Mutating a minibinder against a Bacillota WYL domain protein

A methionine sits beside a phenylalanine on a loop of this target, a WYL domain-containing protein from Bacillota, forming a hydrophobic patch in a site otherwise rich in arginines and aromatic rings. The binder is a helical protein of 90 residues. All structures and outcomes here are computed, not measured.

Target sequence: MISVYYNQKYGFLIVPNAIERFMGCYISIEPTIEIMAEETIDKIGCAIRKGIKIAESSPKVDESQLNNFWKQTKYKSFPTFSKNYQRIDLKQNGDELEIRRWERNNRGGYSRKTEEKDYINFIEMSDYELGLFIKKMFEPCEIRIDETERFETLEGKIISYSIPNEHYKNIGDGHTDSYMTYRNEDYDKLYISFLIGDGTDCTDEVSIKNHYKKIYKQMSNIKFESKCNKKYVHFLTENGEVLLSFIDNGYVEFFMCIPYNIERKVQKESIEQYLKMLFSIKIEDK

Starting binder: MRRRRRSAKRIERLIEELAERIEGGLMDLDELKEELMEMVNEARADGLLEPLLVAVKKLYDKFKEEDDEQSKKIAKFLKKLIEYVERLMK

Backbone model:
């Protein structure tokens, strides 16, 4: 059996699995086969066949042979990795591959989809045909724009919100149990974040400066603004313009950083995107 | 320290959700085994085996008291998983 992980920007990770001798369950083993996003489709199919051959020829293994493959990526935790990669498993049964689908879990990791089984006869396929088929399985599930996102906090509250558009992605170290960051894919230093705060609801310039003095070296032009009963603070830092809102008495700190080297039109659009997302945020008890 | 506590609570919540899904008939035993093994491997890589072990032991205690055949199979697996996790922690 192999696990196939996909990200539109970084490409494929093909991870063979073997039966662990004590538990009798599959675990990920080496090697991880990486196919970059820009590689040719036939190389995807070739890598899938190679991964299947490695998995099918593997003896039973023990826990010392576990491959923590996600640590080779820019994502240093599995929850953050799994938020950014889609997954399927492929199990060989004679000349066929059984396709097993996994959903990304809201708390990180994956959950099996209880669905009818799909099968393909991969022996009769070319490397190009196989690669194209597998890539198509991911592409329809790749875009998650205009959907309400949900984040459950450790205190049992549900934060729900709408991401402004398809250009904001949770990549890199953009998620833990206490924060989420969405980076604009067109402007690397443009991002929207929220974090679970300490319950401090800053209402004046002095409190803002004191609260963030260890985060920003410079804070200037602090303006307290209000639109449609939603409050936000706008200020300048060494890193860019910051928009900041305290939600639910400082339970959530919601903010955007806008880099200074951005076009004025994009800067105005980014402020509109911040406000759109701010108006969508709801915090509820589970 | 705050991050580690939140990660431990995430593990507890994930295992509680697994219990709800298996009891609700939304997953079978093989699916439960797969997801639990994934959680063990993740927790090992992140240094969170102790909170995982606590949560699995609670789940084991829940199912070991049930008399039906599925619960007996689940308890047998969980007992074996506990031994596996304890070995990993040595």
């Amino acid at each position: 059996m192999i696990s196939v992980y996909y990200n539109q920007k970084y490409g494929f990770l093909i991870v063979p699995n073997a039966i662990e001798r004590f538990m009798g369950c599959y675990i990920s083993i080496e090697p991880t086969i990486e196919i970059m996003a820009e590689e040719t489709i036939d190389k995807i199919g070739c890598a899938i066949r190679k991964g299947i051959k490695i998995a099918e020829s593997s003896p039973k293994v023990d826990e010392s042979q576990l491959n923590n493959f996600w640590k080779q990526t820019k994502y240093k935790s599995f929850p953050t990795f799994s938020k950014n990669y889609q997954r399927i498993d492929l199990k060989q049964n004679g000349d066929e591959l059984e396709i097993r689908r996994w959903e990304r879990n809201n708390r990180g990791g994956y959950s099996r989809k209880t669905e009818e089984k799909d099968y393909i006869n991969f022996i009769e396929m070319s490397d190009y045909e196989l690669g194209l088929f597998i890539k198509k399985m991911f592409e329809p599930c790749e875009i998650r724009i205009d959907e309400t996102e949900r984040f459950e906090t450790l205190e049992g509250k549900i934060i729900s919100y709408s991401i402004p558009n398809e250009h904001y992605k949770n990549i890199g170290d953009g998620h833990t149990d206490s924060y989420m960051t969405y980076r604009n894919e067109d402007y690397d230093k443009l991002y929207i974040s929220f974090l679970i705060g300490d319950g401090t609801d800053c209402t004046d310039e002095v409190s803002i400066k004191n609260h963030y003095k260890k985060i920003y070296k410079q804070m200037s032009n602090i303006k307290f603004e209000s639109k449609c009963n939603k409050k936000y603070v706008h200020f300048l830092t060494e890193n860019g313009e910051v928009l900041l809102s305290f939600i639910d008495n400082g339970y959530v700190e919601f903010f955007m950083c806008i880099p200074y080297n951005i076009e004025r039109k994009v800067q105005k659009e980014s402020i509109e995107q911040y406000l759109k997302m701010l108006f969508s945020i709801k915090i509820e008890d589970k | 320290m705050r991050r580690r506590r939140r990660s431990a609570k995430r593990i507890e919540r994930l295992i509680e959700e697994l219990a709800e899904r298996i009891e609700g008939g939304l997953m079978d035993l093989d699916e439960l085994k797969e997801e639990l093994m994934e959680m063990v491997n993740e927790a090992r890589a992140d240094g969170l085996l102790e909170p995982l072990l606590v949560a699995v032991k609670k789940l084991y205690d829940k199912f070991k008291e049930e008399d039906d055949e599925q619960s007996k199979k689940i308890a047998k697996f969980l007992k074996k998983l506990i031994e596996y996790v304890e070995r990993l922690m040595k």

Each design is made from the best one so far, the parent, and compared with it.

The first design is F77W/Y84W, in binder helix 4. Phe77 rests on target Met23 and Cys25, and Tyr84 on target Glu20, Phe22, Met23 and Glu63. This variant is predicted to bind less strongly. Both tryptophans keep those partners and Trp84 adds a hydrogen bond to target Glu20, so the contacts don't explain the drop. The starting binder remains the parent.

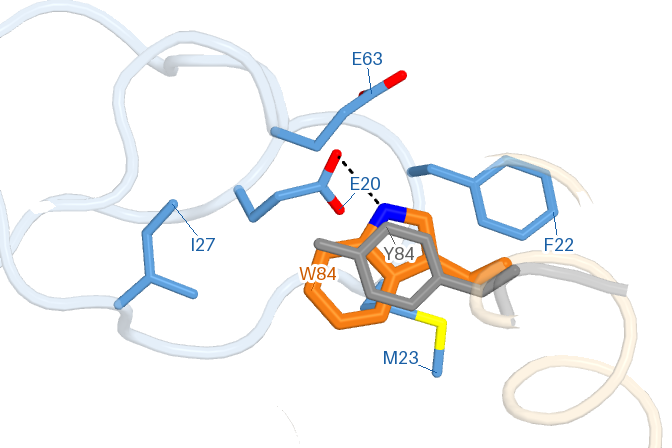
Y84W beside target Glu20, Phe22, Met23 and Glu63, with the old side chain gray, the new one orange and target residues blue. Here and below, any dashes link polar atoms that lie close in one sampled model; the text follows the consensus of the predictions, so the two can differ.

L88K replaces a helix 4 leucine that lies against target Glu63. It is predicted to be unfavorable for binding and is dropped. Lys88 and binder Arg44 both form salt bridges with Glu63, while binder Arg87 loses its own. The lysine may simply compete for a carboxylate that already has a partner.

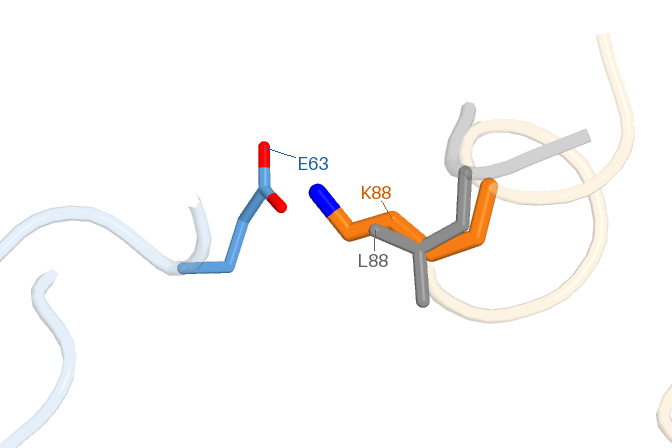
L88K next to target Glu63.

E17D/N41Q shortens a helix 1 glutamate paired with target Arg107 and lengthens a helix 2 asparagine touching target Leu66. Here the call is that predicted binding is up, making this the parent. Asp17 keeps the salt bridge and Gln41 still meets Leu66. The same chemistry may fit better at a different reach, though neither mutation can be credited alone.

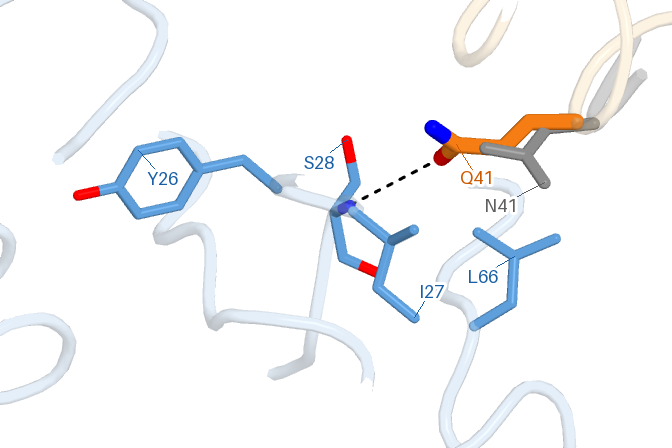
N41Q with target Tyr26, Ile27, Ser28 and Leu66.

E31D trims a helix 2 glutamate that contacts target Arg112 and hydrogen bonds to target Thr114. Modelled affinity increases over the parent, and the mutation is kept. Asp31 retains those contacts and adds salt bridges to target Arg100 and Arg112. The shorter side chain seems to place its charge better between the arginines.

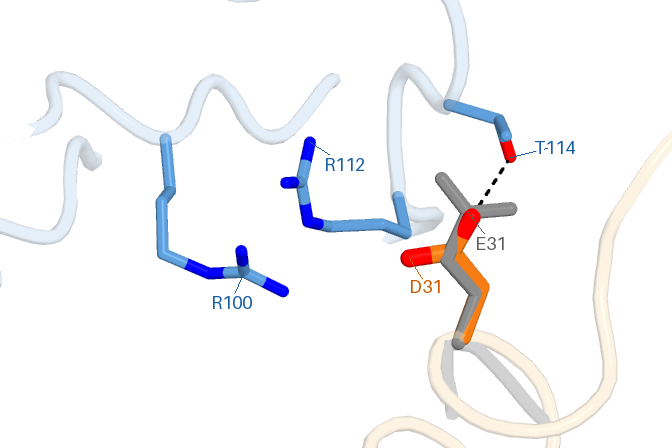
E31D with target Arg100, Arg112 and Thr114.

M27V/M37A changes two binder methionines. Met27, in a loop, only grazes target Thr114, while Met37 in helix 2 lies against target Met23 and Cys25. With both mutations in place, binding is expected to be much weaker, so the parent stays. Val27 remains peripheral, but Ala37 no longer reaches Met23. Lost hydrophobic packing is a likely cause, although the mutations aren't separated.

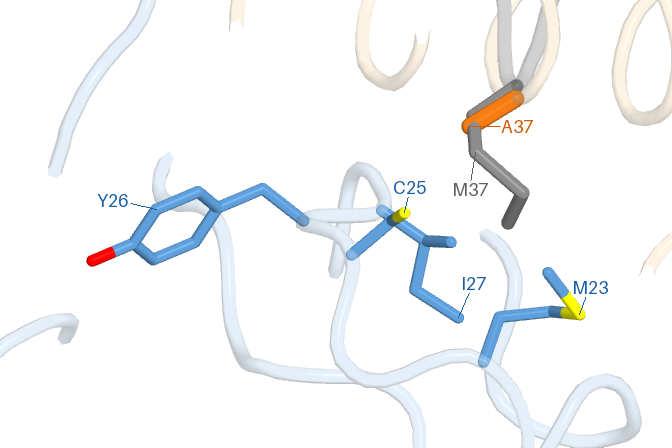
M37A with target Met23, Cys25, Tyr26 and Ile27.

D17A/K80P/L81I alters the aspartate paired with target Arg107 and two helix 4 residues. Lys80 lies across target Phe22 and Met23 and hydrogen bonds to the Phe22 backbone, while Leu81 touches Met23. Predicted target engagement is sharply reduced, and the design is dropped. No reliable bound arrangement emerges. Proline lacks the backbone NH used in helical hydrogen bonding, so it is a suspect, but removing the acid could matter too.

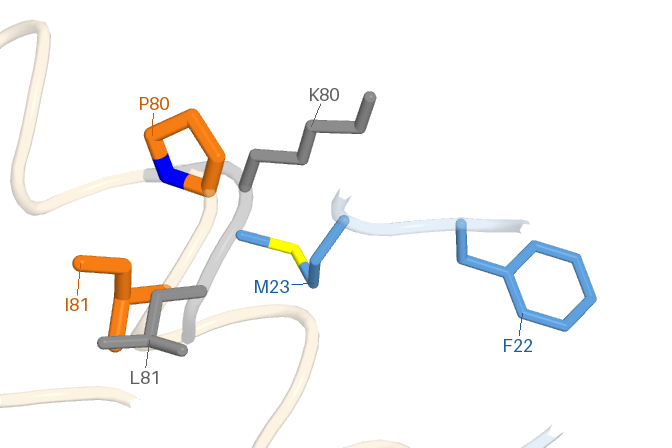
K80P and L81I by target Phe22 and Met23.

E38D/A45G shrinks two helix 2 residues. Glu38 pairs with target Arg87 and touches target Phe78, and Ala45 sits on target Trp70. The variant is predicted to bind more strongly and becomes the parent. Asp38 keeps the salt bridge, Gly45 makes little contact, and binder Asp46 gains hydrogen bonds to target Trp70 and the Phe78 backbone, plus contact with target Ser77. Together, the smaller residues may let this stretch of helix settle closer.

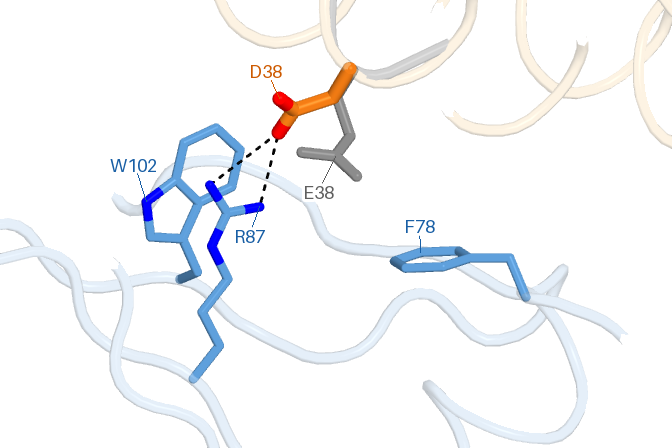
E38D with target Phe78, Arg87 and Trp102.

R10A/R21Q/E35A spans two binder helices. In helix 1, Arg10 lies against target Pro79 and Arg107, and Arg21 brushes target Ser111 and Arg112. In helix 2, Glu35 contacts target Trp102, Ser111 and Arg112, hydrogen bonding to that arginine's backbone. The combination is computed to be very unfavorable for binding and is discarded. With no dependable model of the complex, I can only suggest that it strips too much packing and hydrogen bonding at once.

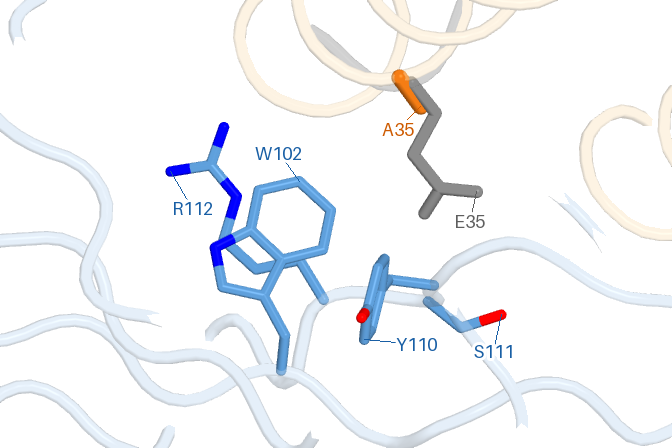
E35A with target Trp102, Tyr110, Ser111 and Arg112.

Y84F removes the hydroxyl from the helix 4 ring that meets target Glu20, Phe22 and Met23. The prediction is that binding is flat, so the parent keeps its tyrosine. Phe84 holds the same partners and also touches target Glu63, suggesting the hydroxyl contributes little.

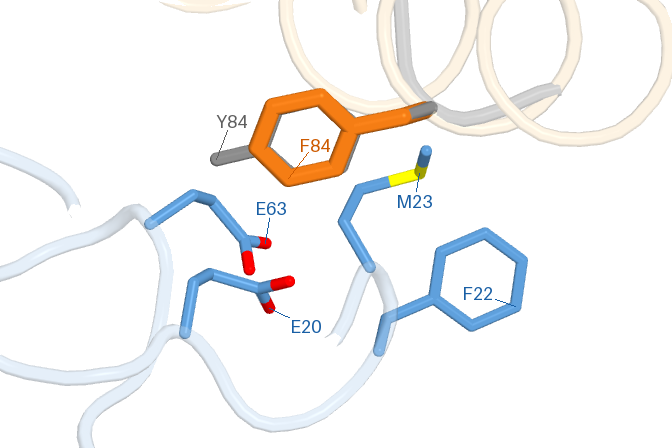
Y84F near target Glu20, Phe22, Met23 and Glu63, with the old binder overlaid on the new pose.

M37K/E83I replaces the methionine against target Met23 and Cys25, and a helix 4 glutamate against target Phe22. Predicted affinity decreases steeply, and neither mutation is kept. Lys37 hydrogen bonds to the backbone of target Tyr26 but leaves Met23, while Ile83 hardly reaches Phe22. Both replacements at binder position 37 lose Met23, which suggests that contact matters, though each comes with a second mutation.

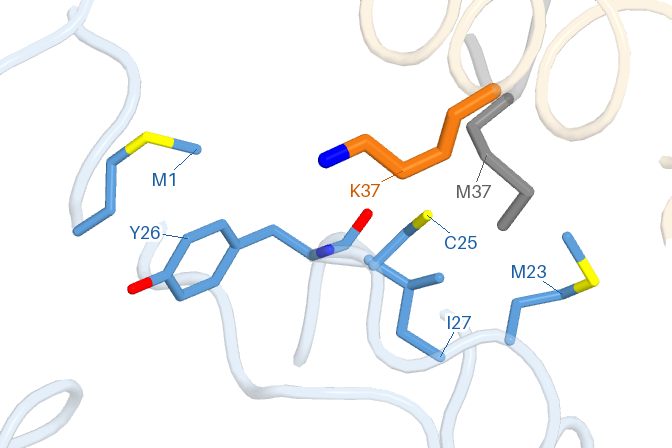
M37K with target Met23, Cys25, Tyr26 and Ile27.

R10Q/D38E swaps the arginine lying on target Pro79 and Arg107 and restores the longer acid opposite target Arg87. With these in place, modelled binding is far weaker than for the parent, which stands. Gln10 has no stable contact. Glu38 keeps its salt bridge and regains target Phe78, but binder Asp46 loses its hydrogen bonds to target Trp70 and Phe78. Either mutation could be responsible, and Gly45 alone apparently cannot hold Asp46 in position.

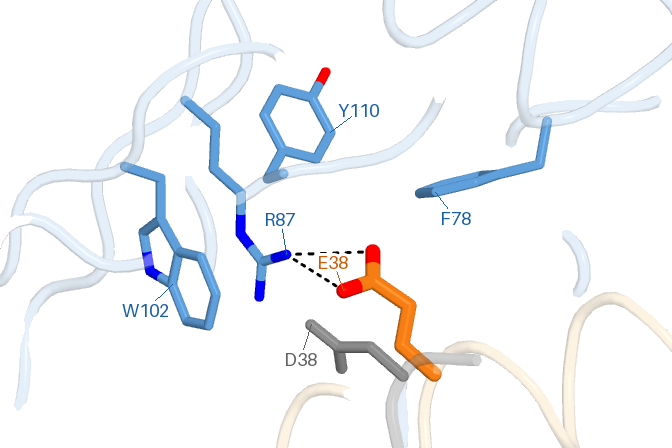
D38E with target Phe78, Arg87, Trp102 and Tyr110.

K80W changes only the lysine that covers target Phe22 and Met23 and bonds to the Phe22 backbone. Computed engagement is greatly reduced, so lysine stays. Trp80 touches only Met23, and distant contacts with target Arg112 and Thr114 are lost too. A rigid indole probably cannot replace a flexible chain that packs along its length and donates a hydrogen bond at its tip.

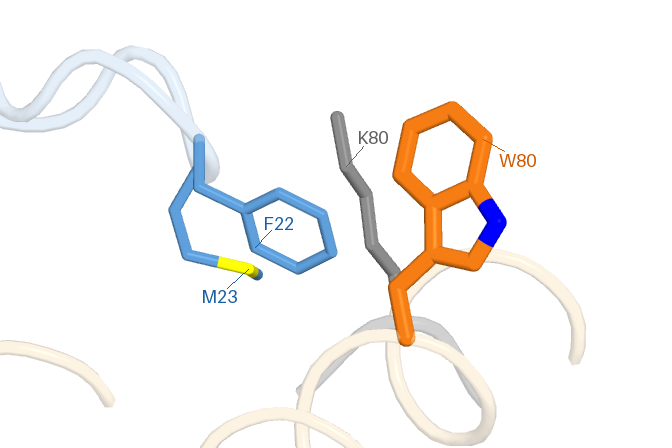
K80W beside target Phe22 and Met23.

R44A/K80R changes that same lysine and a helix 2 arginine that bonds to the backbone of target Glu63. This variant is expected to bind about as strongly, and the parent is unchanged. Ala44 merely skims target Leu66, while Arg80 reproduces the lysine's packing and hydrogen bond. Unless opposing effects cancel, Arg44 looks dispensable and either long basic residue suits position 80.

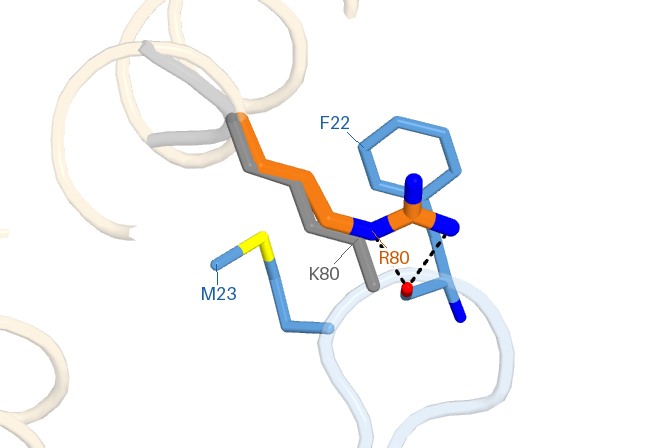
K80R beside target Phe22 and Met23.

D46F/F77I replaces the helix 2 aspartate that bonds to target Trp70 and Phe78 and pairs with target Lys71, along with the ring on target Met23 and Cys25. The pair is predicted to be strongly unfavorable and is dropped. The binder shifts, Phe46 lands against target Ser77, Pro79 and His175, and Ile77 has no lasting contact. Phenylalanine cannot make the aspartate's polar bonds, and isoleucine may lack the reach needed at 77.

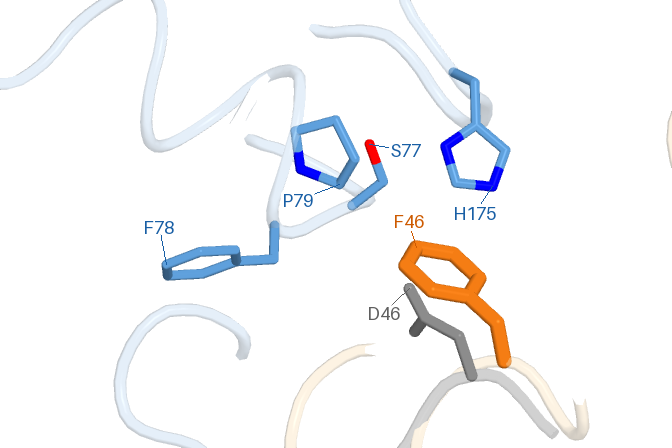
D46F near target Ser77, Phe78, Pro79 and His175, with the old binder overlaid on the new pose.

L26K/E42Q/Y84F combines the earlier ring change with mutations of a loop leucine, whose backbone bonds to target Thr114, and a helix 2 glutamate against target Phe78. The call is that predicted binding is up, and this becomes the parent. Lys26 only grazes Thr114, Gln42 stays on Phe78, and Phe84 again adds target Glu63. Since Y84F alone looks neutral, the gain probably involves the other mutations. An uncharged amide may suit Phe78 better, but the contacts don't settle it.

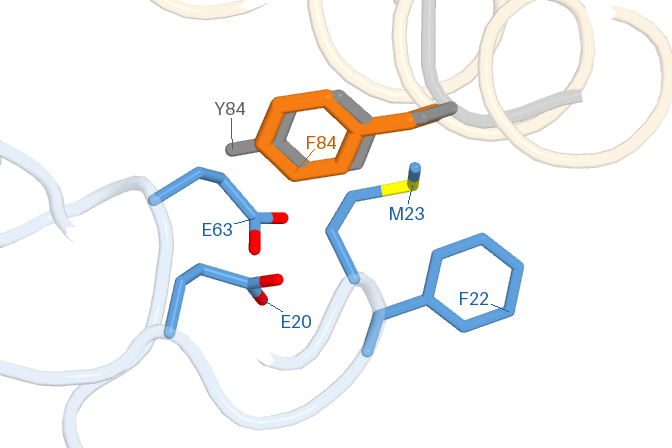
Y84F with target Glu20, Phe22, Met23 and Glu63.

R6K/L18I changes two helix 1 residues that have no persistent target contact in the parent. Predicted affinity is maintained, and the parent is retained. Neither new side chain engages the target steadily, which plausibly explains the indifference.

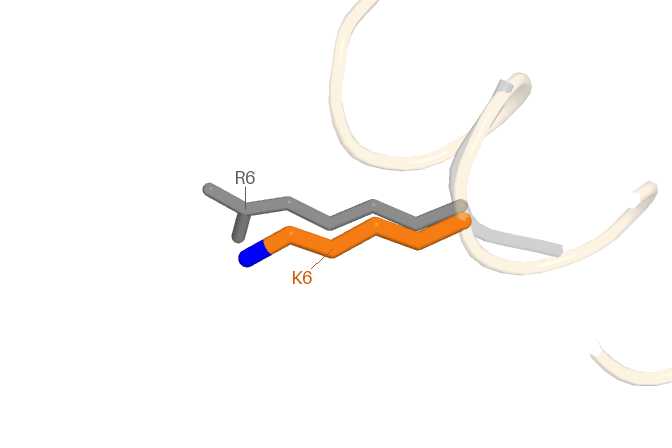
R6K, with no target residue near enough to draw.

The best design overall carries E17D/L26K/E31D/E38D/N41Q/E42Q/A45G/Y84F. It is predicted to bind far better than the starting binder, with a confidently modelled interface.

Final binder: MRRRRRSAKRIERLIEDLAERIEGGKMDLDDLKEELMDMVQQARGDGLLEPLLVAVKKLYDKFKEEDDEQSKKIAKFLKKLIEFVERLMK

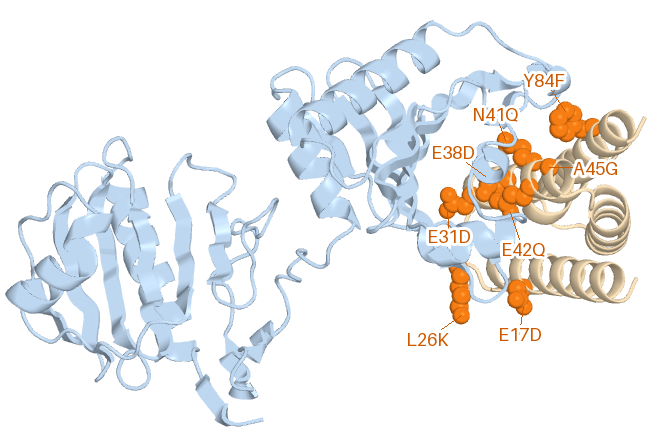
The final complex, with the target pale blue, the binder pale orange and side chains that differ from the start as orange spheres.

Around target Phe22, Met23 and Cys25, the predictions favor a hydrophobic cover built from binder Met37, Phe77, Leu81 and either phenylalanine or tyrosine at 84. Binder position 80 does best with lysine or arginine, which can both pack and reach the loop's backbone.

Elsewhere they favor acids of suitable length: binder Asp17 for target Arg107, binder Asp31 and Glu34 for target Arg100 and Arg112, and binder Asp38 for target Arg87. Binder Glu35, Gln41 and Asp46 supply hydrogen bonds to the target backbone, with Asp46 also engaging target Trp70 and Lys71, while binder Arg10 lies along target Pro79 and Arg107.

The predictions argue against tryptophan at binder position 80 and lysine at 88. Less certainly, because the mutations come in groups, they also disfavor proline in helix 4, paired tryptophans at 77 and 84, a small or charged residue at 37, and giving up binder Arg10, Glu35, Asp46 or Phe77.